Designing a nanobody against a HigB family toxin

A surface that mixes oily side chains with charges of both signs poses a chemical problem: a binder must cover the nonpolar parts without burying a charge that has no partner. The target here, a type II toxin-antitoxin system HigB family toxin from Persicobacter psychrovividus, presents such a surface. All structures and effects on binding below are computed, not measured.

Target sequence: MVKTRNRIISDKVIREFLLKHPTAKHVFERWLFDAKRGIFKNFDDLQKTFRAPDKAGKNIVFNIGGNKYRLVADIRMTENRAIFYILFVGTHKAYDQIKAEEL

Starting nanobody: QVQLVESGGGLVQAGGSLRLSCTASGRTSSILKMAWFRQAPGKEREFLATVWWSDGSTYYMDSVKGRFTISRDKGKNTVYLQMDSLKPEDTAVYYCTAILVIDLRKRYWGQGTQVTVSS

Numbering is sequential along each chain, with no antibody scheme. Each variant is built on the running best, initially the starting nanobody.

Problem. Can a variant with leucine in place of Tyr59 and tyrosine in place of Arg105 out-bind the running best?

Solution. No, it is predicted to fall far short. In the binder's CDR2 loop, Tyr59 rests on target Gly57 and Lys58, while in CDR3, Arg105 touches target Val13 and forms a salt bridge with Glu16. The variant has no reliable pose, so neither edit can be singled out.

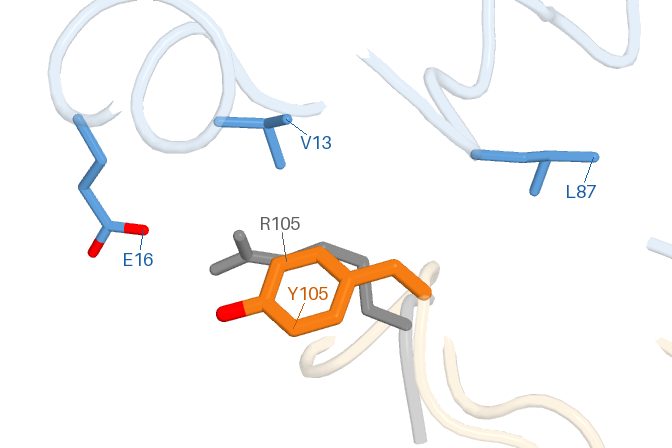
Tyrosine (orange) in place of Arg105 (gray), with target Val13, Glu16 and Leu87 in blue. Only one of the repeated predictions is pictured each time, with dashes for its possible hydrogen bonds; the description keeps to bonds found in a majority of the models.

Problem. In the model, do histidine in place of Trp52 and proline in place of Leu104 tighten or loosen the complex?

Solution. They tighten the modelled complex, and both carry forward. His52 in CDR2 still lies against target Asp74, but lacks tryptophan's hydrogen bond to it and contact with Lys58. Pro104 in CDR3 trades target Ile9 and Tyr85 for Leu87. Binder Lys33 gains a hydrogen bond to target Asn59, while binder Ser57 loses one to target Lys58. Smaller side chains may let the loops settle better, though the credit cannot be divided.

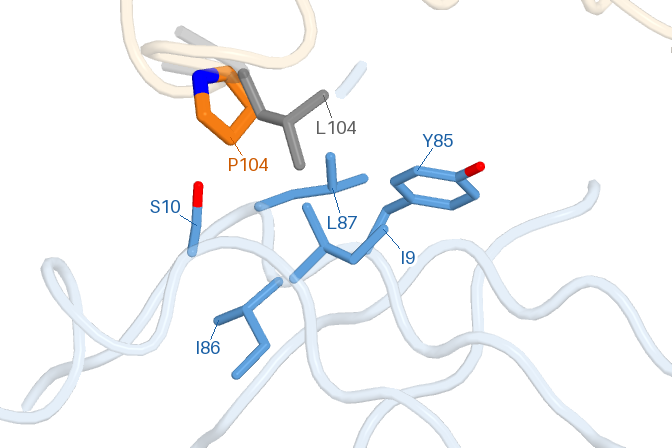
Proline in place of Leu104, with target Ile9, Tyr85 and Leu87.

Problem. Do proline in place of Ser54 and valine in place of Tyr59 make a weaker binder?

Solution. Yes, predicted binding is weaker. In CDR2, Pro54 gives up serine's hydrogen bond to target Arg76 and only grazes Tyr85. Val59 reaches target Lys58 but no longer Gly57, so lost coverage of that loop may contribute.

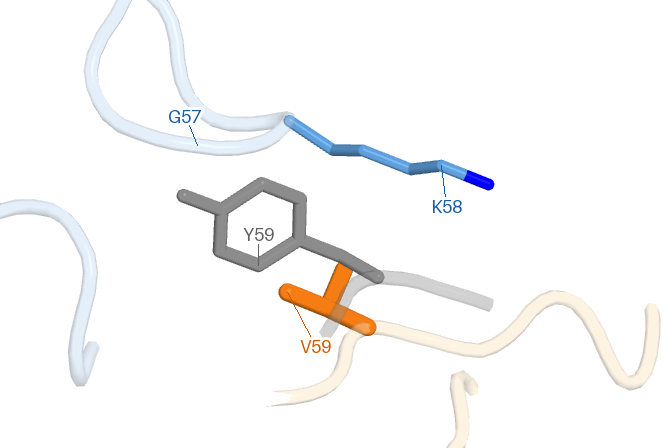
Valine in place of Tyr59, with target Gly57 and Lys58.

Problem. True or false: relative to the running best, threonine in place of Ser54 would favor binding.

Solution. False; predicted binding is about the same, and serine stays. Thr54 loses the hydrogen bond to target Arg76 and finds no lasting contact, which suggests that this bond is worth little.

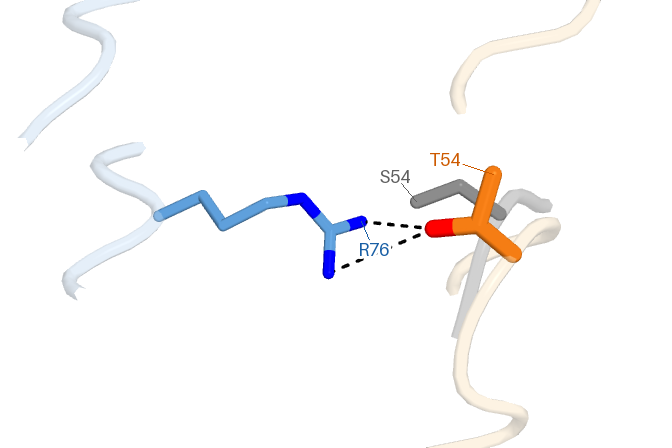
Threonine in place of Ser54, with target Arg76.

Problem. Can a variant with valine in place of Leu32 and glutamine in place of Pro104 out-bind the running best?

Solution. No, its predicted binding is far poorer. Leu32 in CDR1 and Pro104 cover target Tyr85 and Leu87, respectively. Shortening one and making the other polar may suit this nonpolar strand badly, but the variant cannot be placed with confidence.

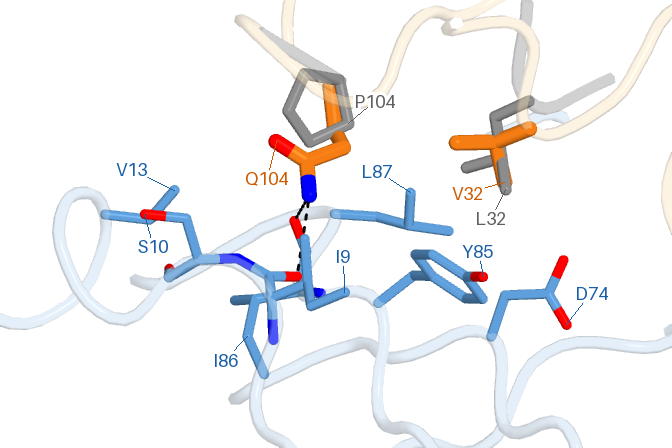
Glutamine in place of Pro104 and valine in place of Leu32, with target Tyr85 and Leu87.

Problem. Does glutamate in place of Tyr59 tighten or loosen the modelled complex?

Solution. It greatly loosens it in the model. Glu59 keeps contact with target Gly57 and Lys58 and even adds a hydrogen bond to the Lys58 backbone. That bond probably cannot repay losing a broad ring and drawing a charge out of water.

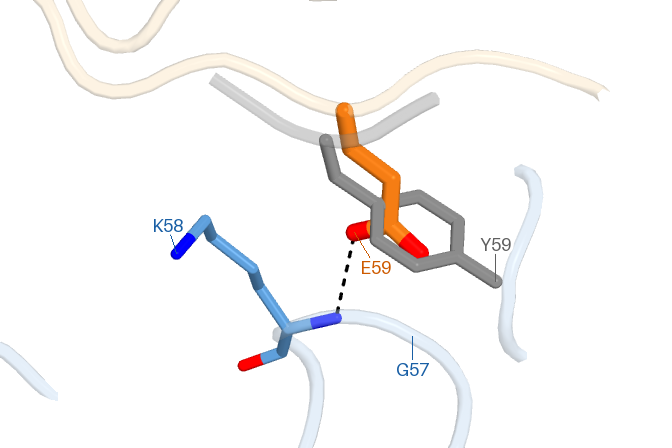
Glutamate in place of Tyr59, with target Gly57 and Lys58.

Problem. Do leucine in place of Tyr59 and aspartate in place of Arg107 weaken the binder?

Solution. Yes, it is predicted to be much weaker. The edits remove the ring lying on target Gly57 and Lys58, along with the CDR3 arginine that donates a hydrogen bond to the backbone of target Glu102. Aspartate cannot donate that bond, though without a dependable pose the cause remains open.

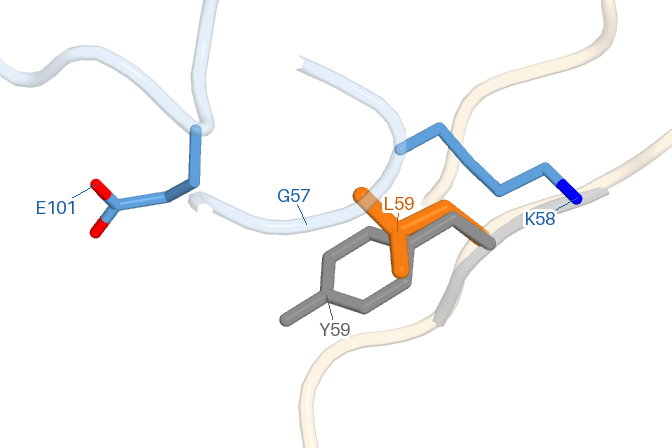
Leucine in place of Tyr59, overlaid on the earlier design's pose, with target Gly57, Lys58 and Glu101.

Problem. True or false: proline in place of Tyr59 with lysine in place of Arg105 would favor binding.

Solution. False; the pair strongly disfavors predicted binding, and no trustworthy pose emerges. Lysine keeps the charge that pairs with target Glu16, whereas proline removes the aromatic cover from target Gly57 and Lys58 and constrains the backbone. Proline is the likelier cause on chemical grounds, but it is not tested alone.

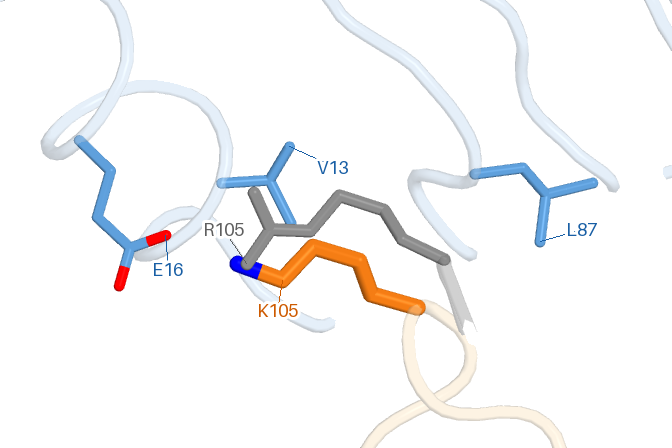
Lysine in place of Arg105, with target Val13, Glu16 and Leu87.

Problem. Can a variant with alanine in place of Pro104 and threonine in place of Arg105 out-bind the running best?

Solution. Yes, it is predicted to, and both edits carry forward. Ala104 meets target Tyr85 instead of Leu87. Thr105 gives up the salt bridge to target Glu16 but touches Leu87 as well as Val13. Together, two compact residues seem to fit this nonpolar patch well enough to outweigh the lost charge pair.

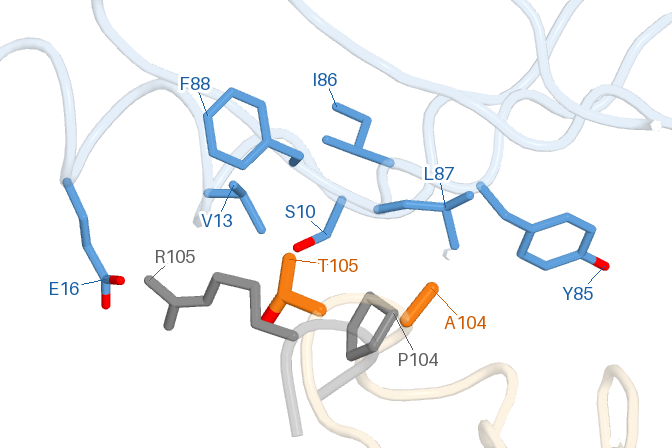
Threonine in place of Arg105 and alanine in place of Pro104, with target Val13, Glu16, Tyr85 and Leu87.

Problem. Do isoleucine in place of Lys33 and phenylalanine in place of Tyr59 tighten or loosen the complex?

Solution. They loosen the modelled complex greatly, leaving its pose uncertain. Lys33 in CDR1 forms a salt bridge with target Asp74 and hydrogen bonds to target Asn59 and the Leu103 backbone. An isoleucine side chain can make none of these. That plausibly matters more than the hydroxyl lost at position 59, although the effects are not separated.

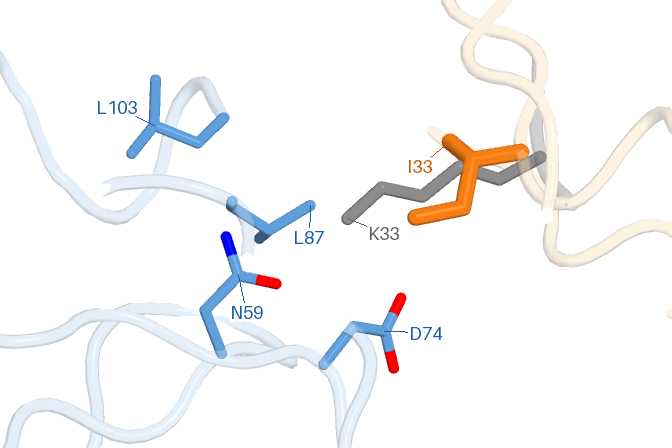
Isoleucine in place of Lys33, overlaid on the earlier design's pose, with target Asn59, Asp74 and Leu103.

Problem. Does methionine in place of Ala104 make a weaker binder?

Solution. Yes, weaker by prediction. Met104 adds target Ile9 and Leu87 to alanine's contact with Tyr85, but binder Thr105 loses its hold on target Val13 and Leu87. The longer side chain appears to crowd out its neighbor.

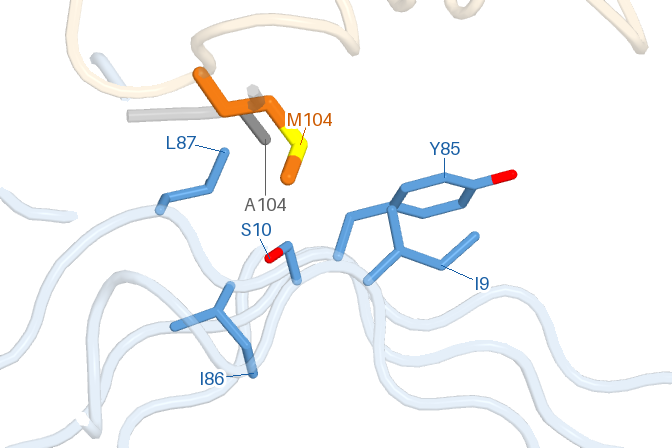
Methionine in place of Ala104, with target Ile9, Tyr85 and Leu87.

Problem. True or false: aspartate in place of the binder's Ile102 would favor binding.

Solution. False; computed binding is essentially unaffected, and isoleucine stays. Either residue only brushes target Ile9, so this CDR3 position probably remains exposed enough to tolerate a charge.

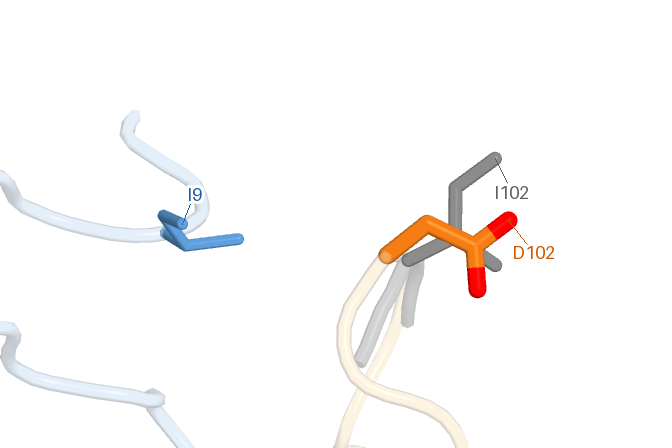
Aspartate in place of Ile102, with target Ile9.

Problem. Can a variant with leucine in place of Ile102 out-bind the running best?

Solution. No, the prediction is roughly a tie, and the edit is not kept. Leu102 skims target Ser10 as well as Ile9, again suggesting a position at the margin of the interface.

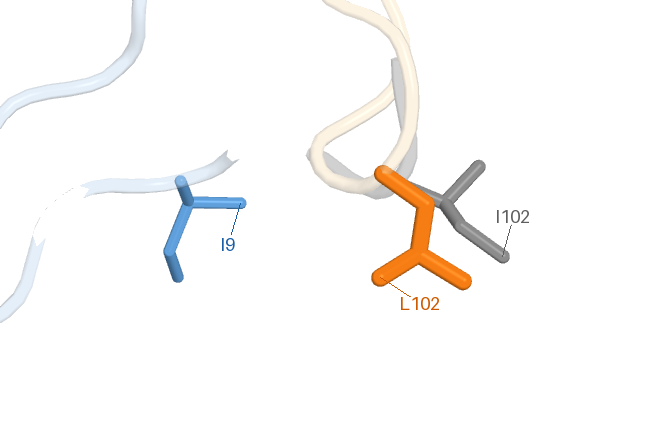
Leucine in place of Ile102, with target Ile9.

Problem. Do histidine in place of Tyr59 and methionine in place of Ile99 tighten or loosen the complex?

Solution. They loosen the modelled complex. His59 keeps target Gly57 and Lys58 and adds contact and a hydrogen bond with Glu101. In CDR3, Met99 settles against target Leu103, which isoleucine only grazes. These apparent gains do not explain the loss.

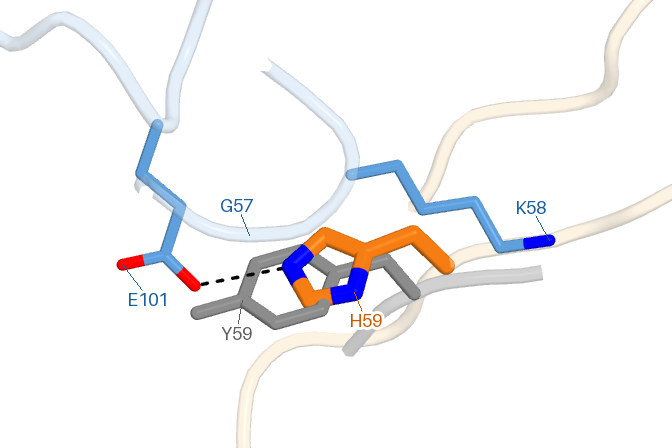
Histidine in place of Tyr59, with target Gly57, Lys58 and Glu101.

Problem. Does arginine in place of Ile99 make a weaker binder?

Solution. No, it is predicted to make a stronger one, and the edit carries forward. Isoleucine scarcely reaches target Leu87 and Leu103, whereas arginine lies against Leu103. Methionine makes that contact too, so charge may also help: the target chain ends in an acidic stretch, with Glu101 and Glu102 just before Leu103. No salt bridge from Arg99 is seen, however.

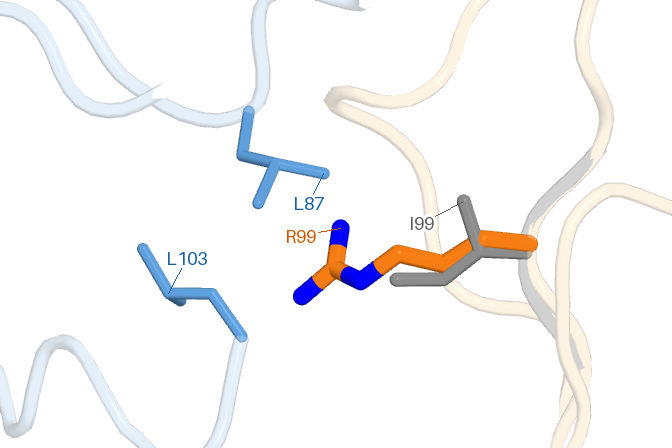
Arginine in place of Ile99, with target Leu87 and Leu103.

Problem. True or false: valine in place of Ser57 with leucine in place of Arg99 would favor binding.

Solution. False; the pair is expected to disfavor binding strongly. Val57 in CDR2, like serine, hardly meets target Lys58. Leu99 makes only glancing contact with target Leu87 and Leu103, and binder Tyr59 loses a contact with target Glu101. This fits a useful role for Arg99, though valine may share the blame.

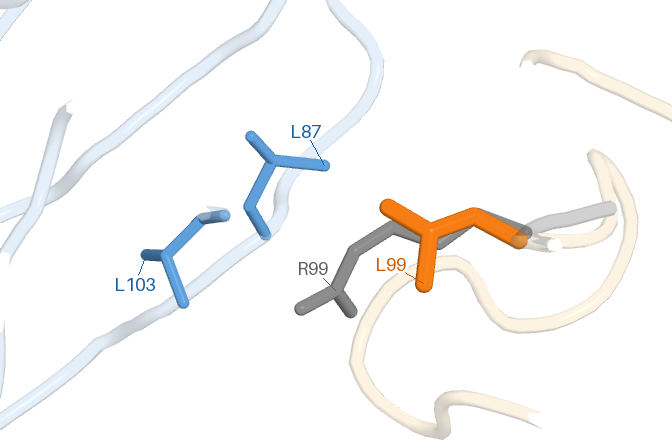
Leucine in place of Arg99, with target Leu87 and Leu103.

Problem. Can a variant with isoleucine in place of Leu32 and arginine in place of Lys33 out-bind the running best?

Solution. No, it falls far short in the prediction. Ile32 still meets target Tyr85, and Arg33 retains lysine's polar partners. Binder Val101 loses target Tyr85, while binder Met61 gains target Glu101 and the Ala104 backbone gains a hydrogen bond to target Ser10. The new shapes may shift the fit, but the contacts do not explain so large a loss.

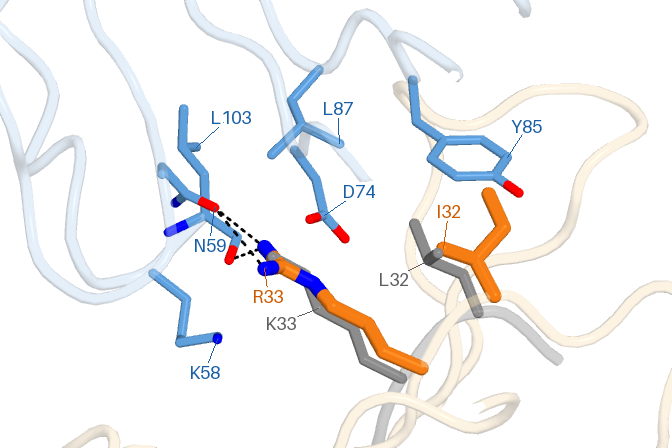
Arginine in place of Lys33 and isoleucine in place of Leu32, with target Asn59, Asp74, Tyr85 and Leu103.

Problem. Does valine in place of Ser54 tighten or loosen the complex?

Solution. Neither; modelled binding is about the same, and serine stays. In the running best, Ser54 only brushes target Arg76. Valine makes fuller contact to no evident benefit, again suggesting that this position contributes little.

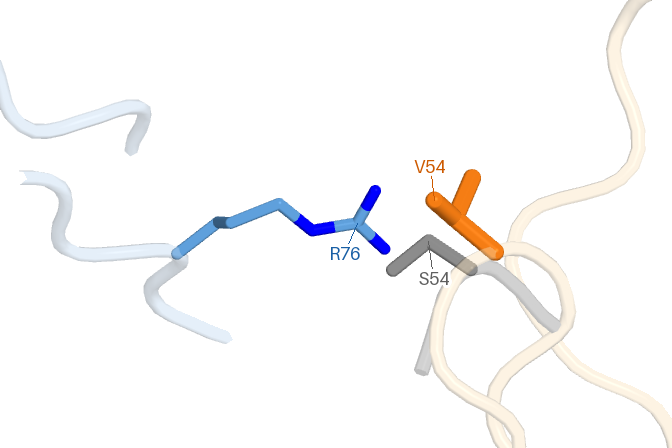
Valine in place of Ser54, with target Arg76.

Problem. Does tyrosine in place of Ser57 make a weaker binder?

Solution. Yes, predicted binding is weaker, so serine stays. Tyrosine presses against target Lys58, which serine scarcely reaches. The added contact does not explain the loss, though a bulky ring might restrict the lysine or shield its charge from water.

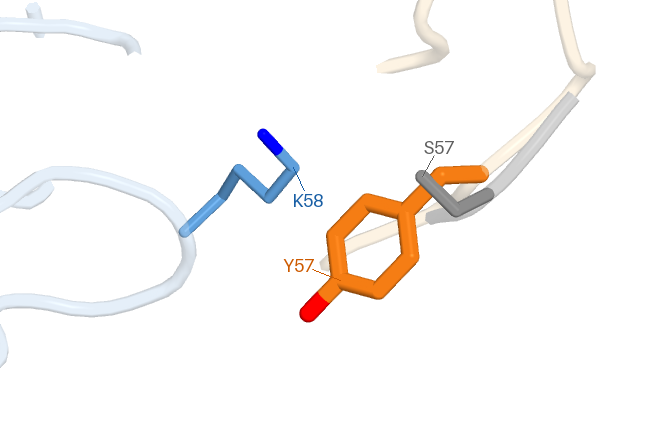
Tyrosine in place of Ser57, with target Lys58.

The best design overall has histidine in place of Trp52, arginine in place of Ile99, alanine in place of Leu104 and threonine in place of Arg105. It is predicted to bind far better than the start, with a confidently modelled interface.

Final sequence: QVQLVESGGGLVQAGGSLRLSCTASGRTSSILKMAWFRQAPGKEREFLATVHWSDGSTYYMDSVKGRFTISRDKGKNTVYLQMDSLKPEDTAVYYCTARLVIDATKRYWGQGTQVTVSS

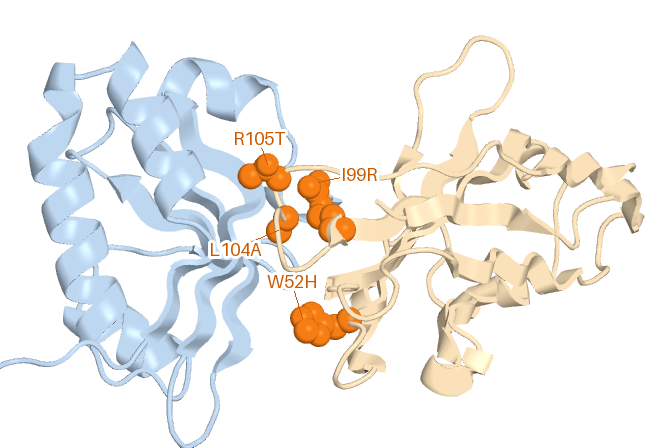
The final complex, with the target pale blue, the binder pale orange and the side chains that differ from the start as orange spheres.

The predictions favor a binder with lysine at position 33, linking target Asn59, Asp74 and the Leu103 backbone, and tyrosine at 59, spanning target Gly57, Lys58 and Glu101. At the target's acidic end they favor arginine at binder position 99, against Leu103. Binder Phe47 in the framework and Arg107 both engage target Glu102, and binder His52 rests on target Asp74, though none of these three is tested alone.

On the nonpolar patch, the favored design keeps Leu32 and Val101 against target Tyr85, with a small residue at 104 leaving Thr105 room to reach target Val13 and Leu87. Binder positions 54 and 102 tolerate the single edits tried. The predictions argue against bulk at 57 or 104, against replacing Tyr59 and, on the evidence of paired edits, against even conservative changes at Leu32 and Lys33.